The target is holo-[acyl-carrier-protein] synthase from unclassified Enterobacteriaceae.

Target sequence: MKIIGIGIDIVEIKRIKKIFYKFKNRFAHKILSINEWNYYIKNNNKHNIYYLAKRFAIKESAVKALHTGFTNGIFFNQFELYSNKNGKPKLKFFNQALNIVNKMQYKNIHISLSDEKKYVCAIVIIEG

Starting minibinder sequence: SEEEEKRRLAREAMSYILEIPRLILERRGQDEPDDETIRRSFEETLDELTIEALRSLIRMLRAAVAEEREALAAVRAQ

The predicted pose of the binder on its target:
Amino acid sequence: MKIIGIGIDIVEIKRIKKIFYKFKNRFAHKILSINEWNYYIKNNNKHNIYYLAKRFAIKESAVKALHTGFTNGIFFNQFELYSNKNGKPKLKFFNQALNIVNKMQYKNIHISLSDEKKYVCAIVIIEG
Amino acid sequence: SEEEEKRRLAREAMSYILEIPRLILERRGQDEPDDETIRRSFEETLDELTIEALRSLIRMLRAAVAEEREALAAVRAQ
Repeated sequence: MKIIGIGIDIVEIKRIKKIFYKFKNRFAHKILSINEWNYYIKNNNKHNIYYLAKRFAIKESAVKALHTGFTNGIFFNQFELYSNKNGKPKLKFFNQALNIVNKMQYKNIHISLSDEKKYVCAIVIIEG
Repeated sequence: SEEEEKRRLAREAMSYILEIPRLILERRGQDEPDDETIRRSFEETLDELTIEALRSLIRMLRAAVAEEREALAAVRAQ
């Protein structure tokens, strides 16, 4: 088994707060998948900043691991961070992002997120 | 032993994993992250990998670190 993609990114929570303060739901709508958006709208509270920061960081890391960035029809809302039944974080892909990841013929994708006071750090590792 | 080699490779991979966020933040002029929180969050992910996968990961991590070092050097030269 070999690694065919990696992405690491770190996001300052203050930066997400500033963007959210200016654009609020317009920013969130661009970042979030349909399911993440539905959860976000139901849970309008102070945790919105962390919810968005986590999703921003993991999706940046994901496009690094795919070797694409947000180019050629790949957008933030084509990725979804969810937890499986054991509480383990997982990624879902839609539309063009799904097409790209299927072409990689990966065997496994590993992700982790770290929440600390100032930052969210995310890693995506793709095994082929 | 294979378990000792796997632990050694996981520690090496972790050192590169911790370096990349530090380089990114340094380029932006931002404070260092909490390495211990990052380490604890990512350890389980590395434990799931085989020795061969860890060796492959380390090669990719070295390339990623080199790219971030170049980006930092470019900012400092301006």

All structures and binding outcomes here are computed predictions, not assay measurements.

Problem 1. Ser56Glu and Ala64Thr are made in the binder's third helix. Ser56 rests against target Lys2 and Ile3 and hydrogen-bonds to the Ile3 backbone, while Ala64 grazes target Ile6. Is predicted binding tighter or looser?

Solution. Much looser, so the starting design remains the baseline. Glu56 keeps the packing but not the hydrogen bond, Thr64 adds no contact, and binder Leu57 loses target Ile3. A short hydroxyl side chain may suit this exposed backbone better, though the trial cannot separate the two substitutions.

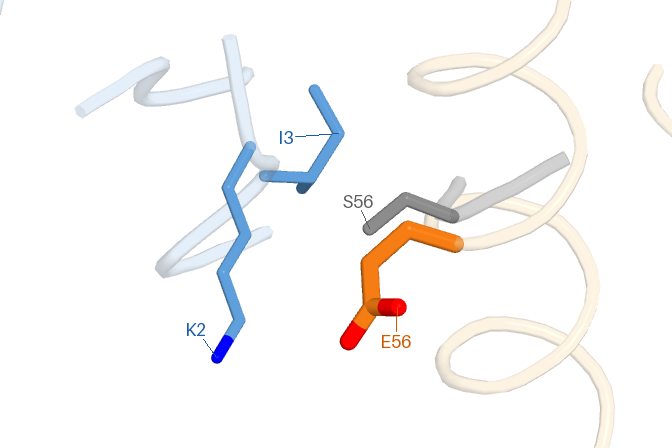
Ser56Glu beside target Lys2 and Ile3, with the old side chain gray, the new one orange and target residues blue. Throughout, dashed lines are the polar contacts of just the one model drawn; the text counts only contacts that most of the models share.

Problem 2. Binder Glu32, in the loop after the first helix, only brushes target Tyr119. Is Glu32Tyr predicted to make a weaker binder?

Solution. Yes, far weaker, and it is discarded. Tyr32 finds no lasting partner. Binder Asp31 loses its salt bridge to target Lys118, and binder Asp34 its backbone hydrogen bond and packing with target Glu116. Position 32 may help shape the loop for its neighbours.

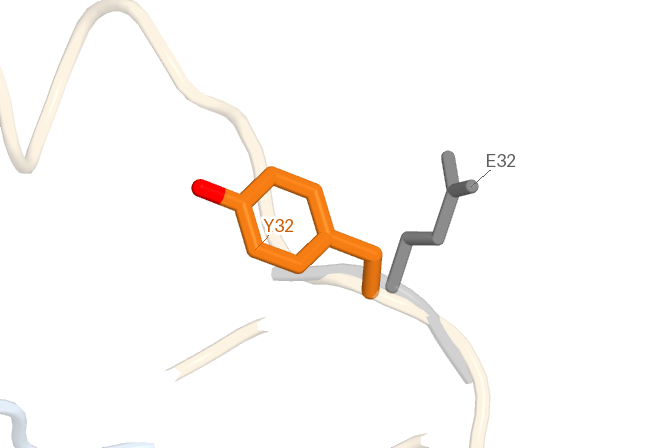
Glu32Tyr, with no target residue near enough to draw.

Problem 3. Binder Ile24, in the first helix, lies against target Ile10, and binder Leu61, in the third, against target Ile6. How do Ile24Phe and Leu61Ile together affect predicted affinity?

Solution. It falls sharply, and neither is kept. The variant cannot be placed reliably on the target. Both positions stay hydrophobic, so shape may be the issue, whether the larger ring or the branch nearer the backbone.

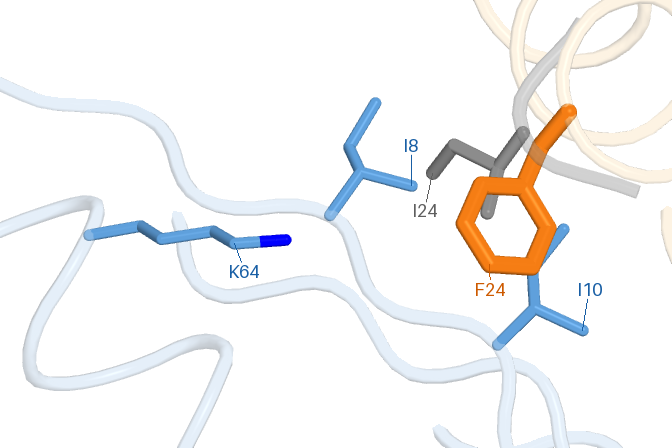
Ile24Phe with target Ile8, Ile10 and Lys64.

Problem 4. In the binder's second helix, Phe42 covers target Ser112, Leu113, Cys121, Ala122 and Ile123. Binder Glu48 forms a salt bridge with target Lys88 and a hydrogen bond with target His110. With Phe42Met and Glu48Arg, is predicted binding increased, decreased or unchanged?

Solution. Greatly decreased, so the baseline stands. Met42 reaches only target Ser112 and Ile123, and Arg48 puts a positive charge beside target Lys88. Binder Ser41 gains a hydrogen bond to target Ser112, but binder Ile17 and Thr37 lose their packing. Reduced coverage and charge repulsion could both contribute.

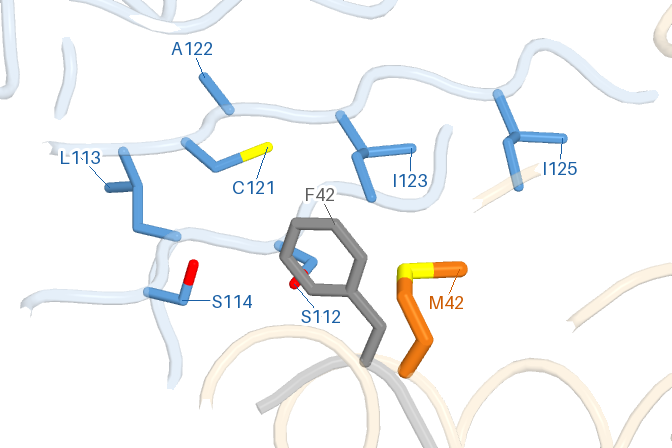
Phe42Met with target residues including Ser112, Leu113, Cys121 and Ile123.

Problem 5. Binder Leu25, in the first helix, nestles against target Ile10 and Tyr119. How does Leu25Ala alter the predicted interaction?

Solution. It is greatly diminished, and leucine stays. No dependable binding arrangement emerges. A methyl group probably cannot fill the hydrophobic space that leucine occupies.

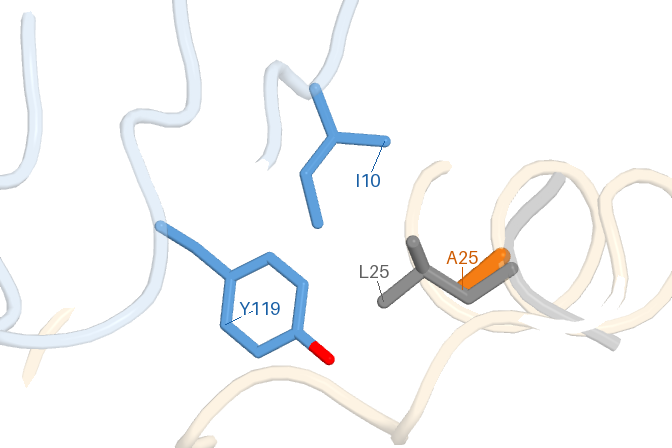
Leu25Ala with target Ile10 and Tyr119.

Problem 6. Binder Glu32, with its faint contact to target Tyr119, now undergoes Glu32Ile. Is this variant predicted to hold the target more tightly?

Solution. Seemingly not; its modelled grip loosens greatly, and it is dropped. Ile32 makes no stable contact, and binder Asp34 again lets go of target Glu116. Two different hydrophobic replacements have this effect, suggesting that the loop prefers its polar glutamate.

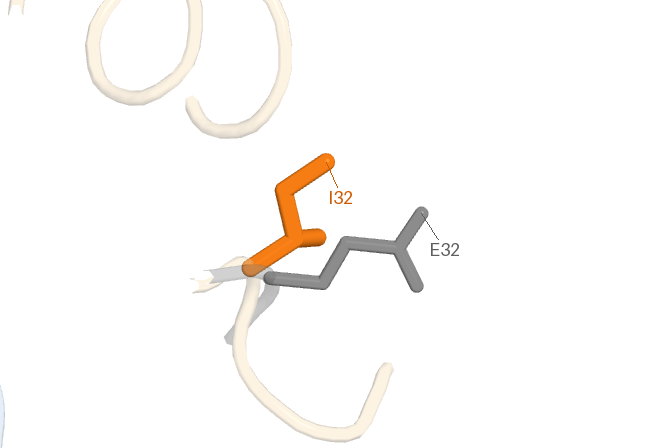
Glu32Ile, with no target residue within drawing range.

Problem 7. Leu25Phe and Leu61Phe replace the binder leucines that meet target Ile10 and Tyr119, and target Ile6, respectively. Is predicted binding tighter or looser?

Solution. Far looser, and both leucines remain. The binder's position becomes uncertain. Rigid rings may fit poorly where leucines sit, although either substitution could be responsible.

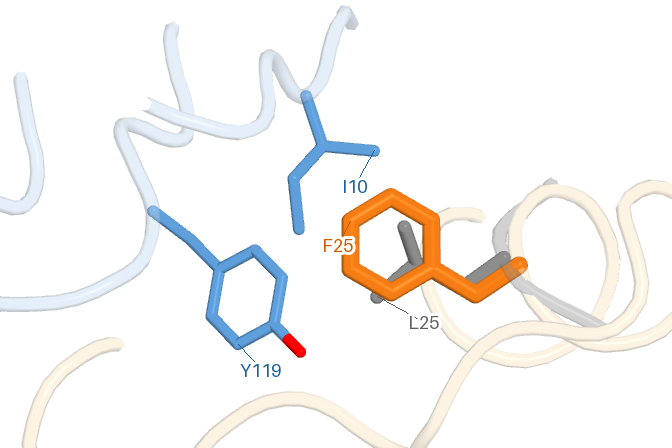
Leu25Phe with target Ile10 and Tyr119.

Problem 8. Binder Arg28, in the first helix, hydrogen-bonds to the backbone of target Ile10 but lies near the like-charged target Arg15. Binder Glu52, early in the third helix, skims target Met1. Do Arg28Lys and Glu52Pro make a weaker binder in the prediction?

Solution. No, a predicted stronger one, and both enter the baseline. Lys28 gives up the hydrogen bond and remains near target Arg15, while Pro52 still only skims target Met1. The contacts do not explain the gain. Proline may steady the start of its helix, but neither substitution is tested alone.

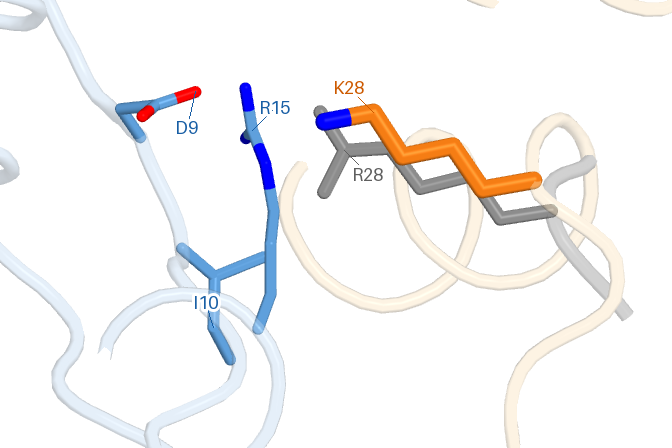
Arg28Lys with target Asp9, Ile10 and Arg15.

Problem 9. Pro33, in the binder's first loop, sits against target Ile10 and Tyr119. What does Pro33Trp do to predicted affinity?

Solution. It drops steeply, so proline is retained. The modelling settles on no trustworthy complex. Tryptophan is much bulkier and lacks proline's backbone constraint, so it may disturb both the fit and the loop.

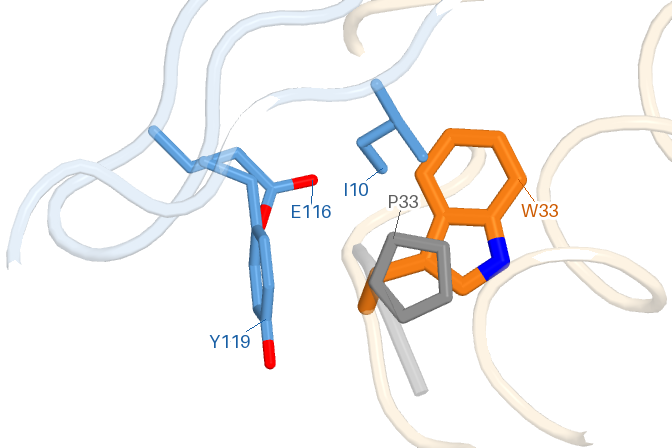
Pro33Trp with target Ile10, Glu116 and Tyr119.

Problem 10. Binder Pro52 grazes target Met1, and binder Ser56 contacts target Lys2 and Ile3, hydrogen-bonding to the latter's backbone. Do Pro52Arg and Ser56Ala leave predicted binding increased, decreased or unchanged?

Solution. Strongly decreased, with no reliable placement, and the baseline holds. Alanine cannot make serine's side-chain hydrogen bond, which Glu56 also loses, and arginine removes any stiffening from proline. Both replacements of Ser56 come with another substitution, so its importance remains an inference.

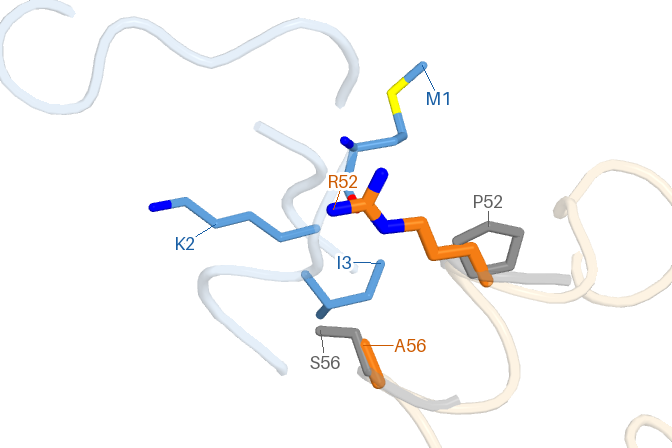
Ser56Ala and Pro52Arg with target Met1, Lys2 and Ile3.

Problem 11. Binder Leu49, in the loop before the third helix, leans on target His110. Binder Ala53, within that helix, lightly touches target Met1, Ile3 and Glu127. How do Leu49Arg and Ala53Val alter the predicted interaction?

Solution. It is severely diminished, and neither is adopted. No convincing bound position is found. Arginine may be a poor substitute for leucine's nonpolar surface, or valine may crowd a spot sized for alanine.

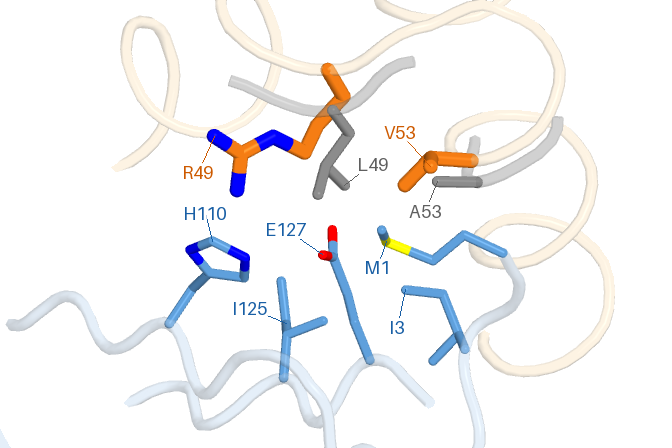
Leu49Arg and Ala53Val with target Met1, Ile3, His110, Ile125 and Glu127.

Problem 12. Binder Leu57, in the third helix, fits against target Ile3 and Ile125. Is the Leu57Met variant predicted to hold on more tightly?

Solution. Seemingly not; its computed grip is much looser, and leucine stays. Met57 keeps both partners and also reaches target Ile6, so the contacts do not account for the loss. Methionine's greater flexibility is one possible cost.

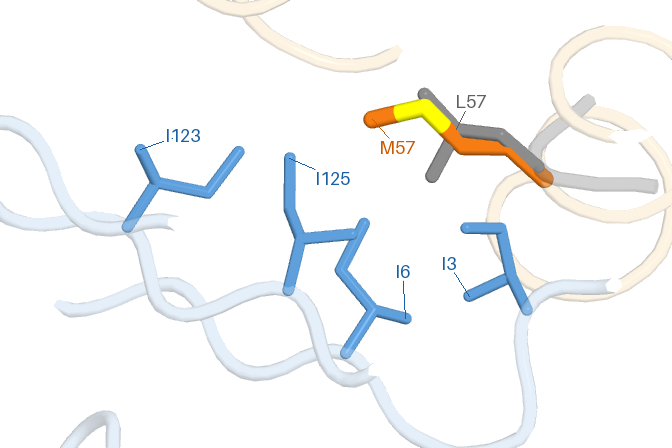
Leu57Met with target Ile3, Ile6, Ile123 and Ile125.

Problem 13. Binder Gln30, in the first loop, both hydrogen-bonds to and lies against target Glu12. Is predicted binding tighter or looser after Gln30Leu?

Solution. Tighter, and Leu30 joins Lys28 and Pro52 in the baseline. Leucine keeps the packing on target Glu12 without the hydrogen bond. Perhaps that bond is worth little in competition with water, while leucine suits the nonpolar stem of the glutamate.

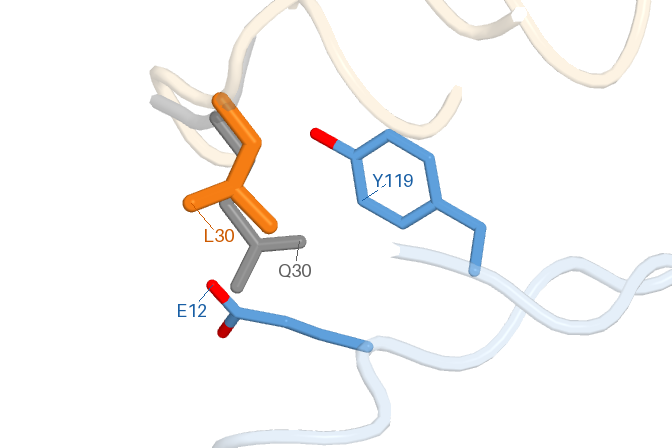
Gln30Leu with target Glu12 and Tyr119.

Problem 14. Binder Leu49 still rests on target His110. Is Leu49Ala predicted to weaken binding?

Solution. Yes, by a large margin, and it is set aside. The bound arrangement is no longer well defined. This trial isolates position 49 and suggests that leucine's nonpolar bulk matters, which also fits the earlier variant containing Arg49.

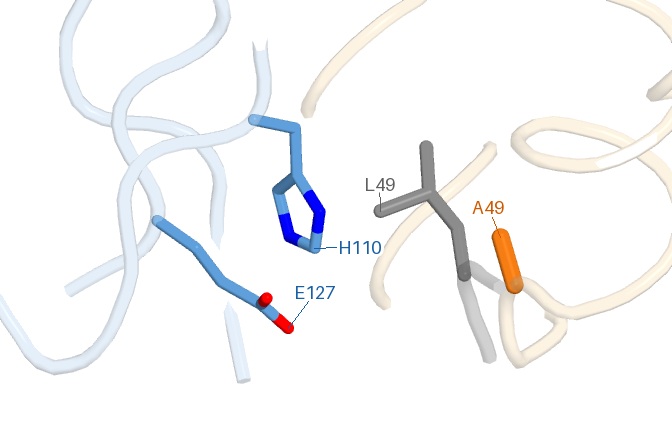
Leu49Ala, laid onto the earlier design's pose, with target His110 and Glu127.

Problem 15. Binder Thr45, in the second helix, presses on target His110 and hydrogen-bonds to target Ser112. What is the effect of Thr45Gln on predicted affinity?

Solution. It decreases greatly, so threonine remains. Gln45 hydrogen-bonds to target His110, Ser112 and the Ile111 backbone, but the packing on His110 disappears, as does binder Glu48's hydrogen bond to it. The longer side chain seems to displace useful contacts in making its own.

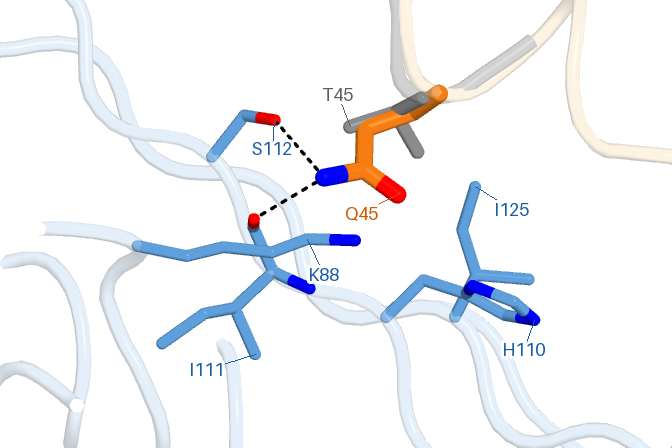
Thr45Gln with target residues including His110, Ile111 and Ser112.

Problem 16. Leu25Tyr changes the binder leucine that meets target Ile10 and Tyr119. Is predicted binding increased, decreased or unchanged?

Solution. Heavily decreased, and the baseline is kept. No credible placement results. Alanine, tyrosine and, in a paired trial, phenylalanine all fare poorly here, suggesting a site that needs leucine's intermediate size and aliphatic shape.

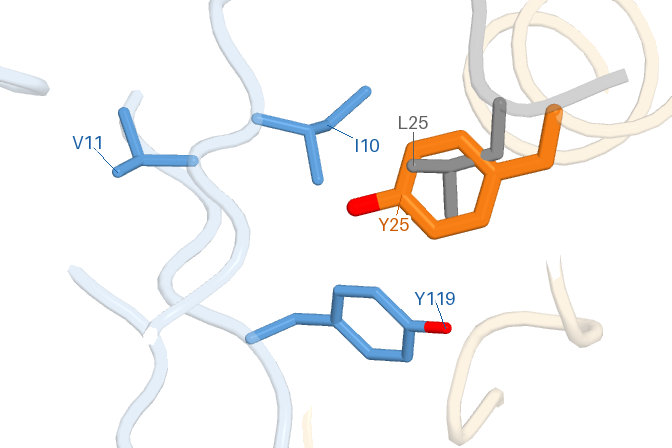
Leu25Tyr with target Ile10, Val11 and Tyr119.

Problem 17. Binder Ile17, in the first helix, contacts target Ile8 and Ile123, while binder Ala53 just brushes target Met1, Ile3 and Glu127. How do Ile17Tyr and Ala53Lys alter the predicted interaction?

Solution. It is diminished, though less drastically than in the other losing trials, and neither is kept. Tyr17 retains both partners, and Lys53 packs and forms a salt bridge with target Glu127. Binder Ser41 gains a backbone hydrogen bond to target Ser112, and binder Phe42 trades Ser112 for target Ile125. Binder Pro21 loses target Ile8, and binder Pro33 loses target Ile10. The larger side chains may shift the binder enough to outweigh the new bonds.

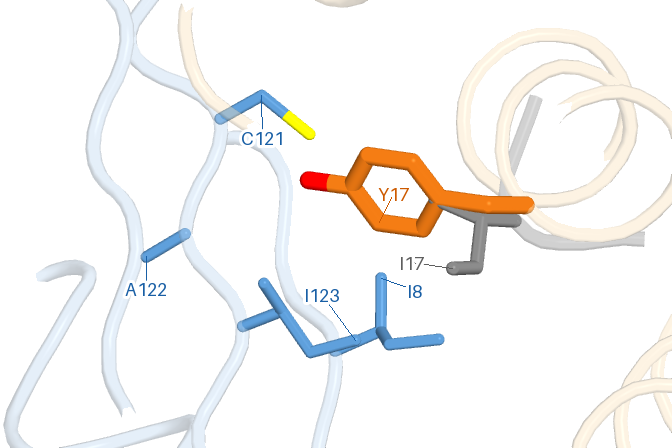
Ile17Tyr with target Ile8, Cys121, Ala122 and Ile123.

The best design overall carries Arg28Lys, Gln30Leu and Glu52Pro. It is predicted to bind better than the start, with a confidently modelled interface.

Final sequence: SEEEEKRRLAREAMSYILEIPRLILERKGLDEPDDETIRRSFEETLDELTIPALRSLIRMLRAAVAEEREALAAVRAQ

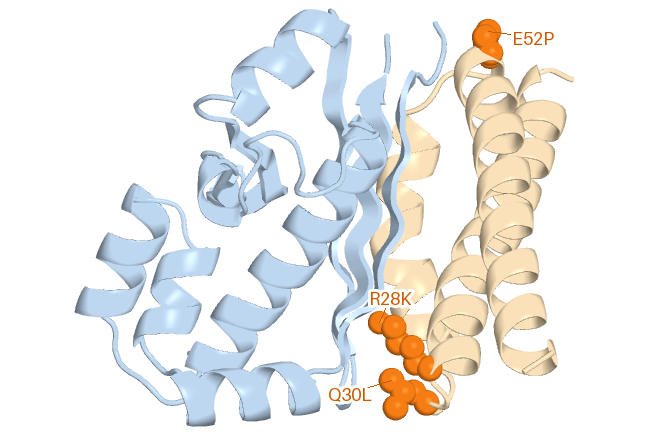
The final complex, with the target pale blue, the binder pale orange and the side chains that differ from the start as orange spheres.

The predictions favor a closely fitted hydrophobic surface over the target's strands. Binder Ile17, Ile20, Pro21, Ile24, Leu25 and Pro33 cover target Ile8, Ile10 and their neighbours. Binder Phe42 spreads a broad ring from target Ser112 to Ile123, and binder Leu57, Met60 and Leu61 cover target Ile3 to Ile6. Single substitutions most directly support leucine at binder positions 25, 49 and 57 and proline at 33.

Around this core, the predictions favor short hydroxyl side chains at binder position 45 and, less certainly, 56, and acidic residues at 31 and 48 facing target Lys118 and Lys88. They also favor keeping binder Glu32, placing leucine at 30 against target Glu12, and carrying Lys28 and Pro52 as a pair. They disfavor new aromatic rings at aliphatic sites, shrinking the contact leucines, hydrophobic residues at binder position 32 and probably positive charge facing target Lys88. An added hydrogen bond or salt bridge is no guarantee of better predicted binding when it comes at the expense of existing packing.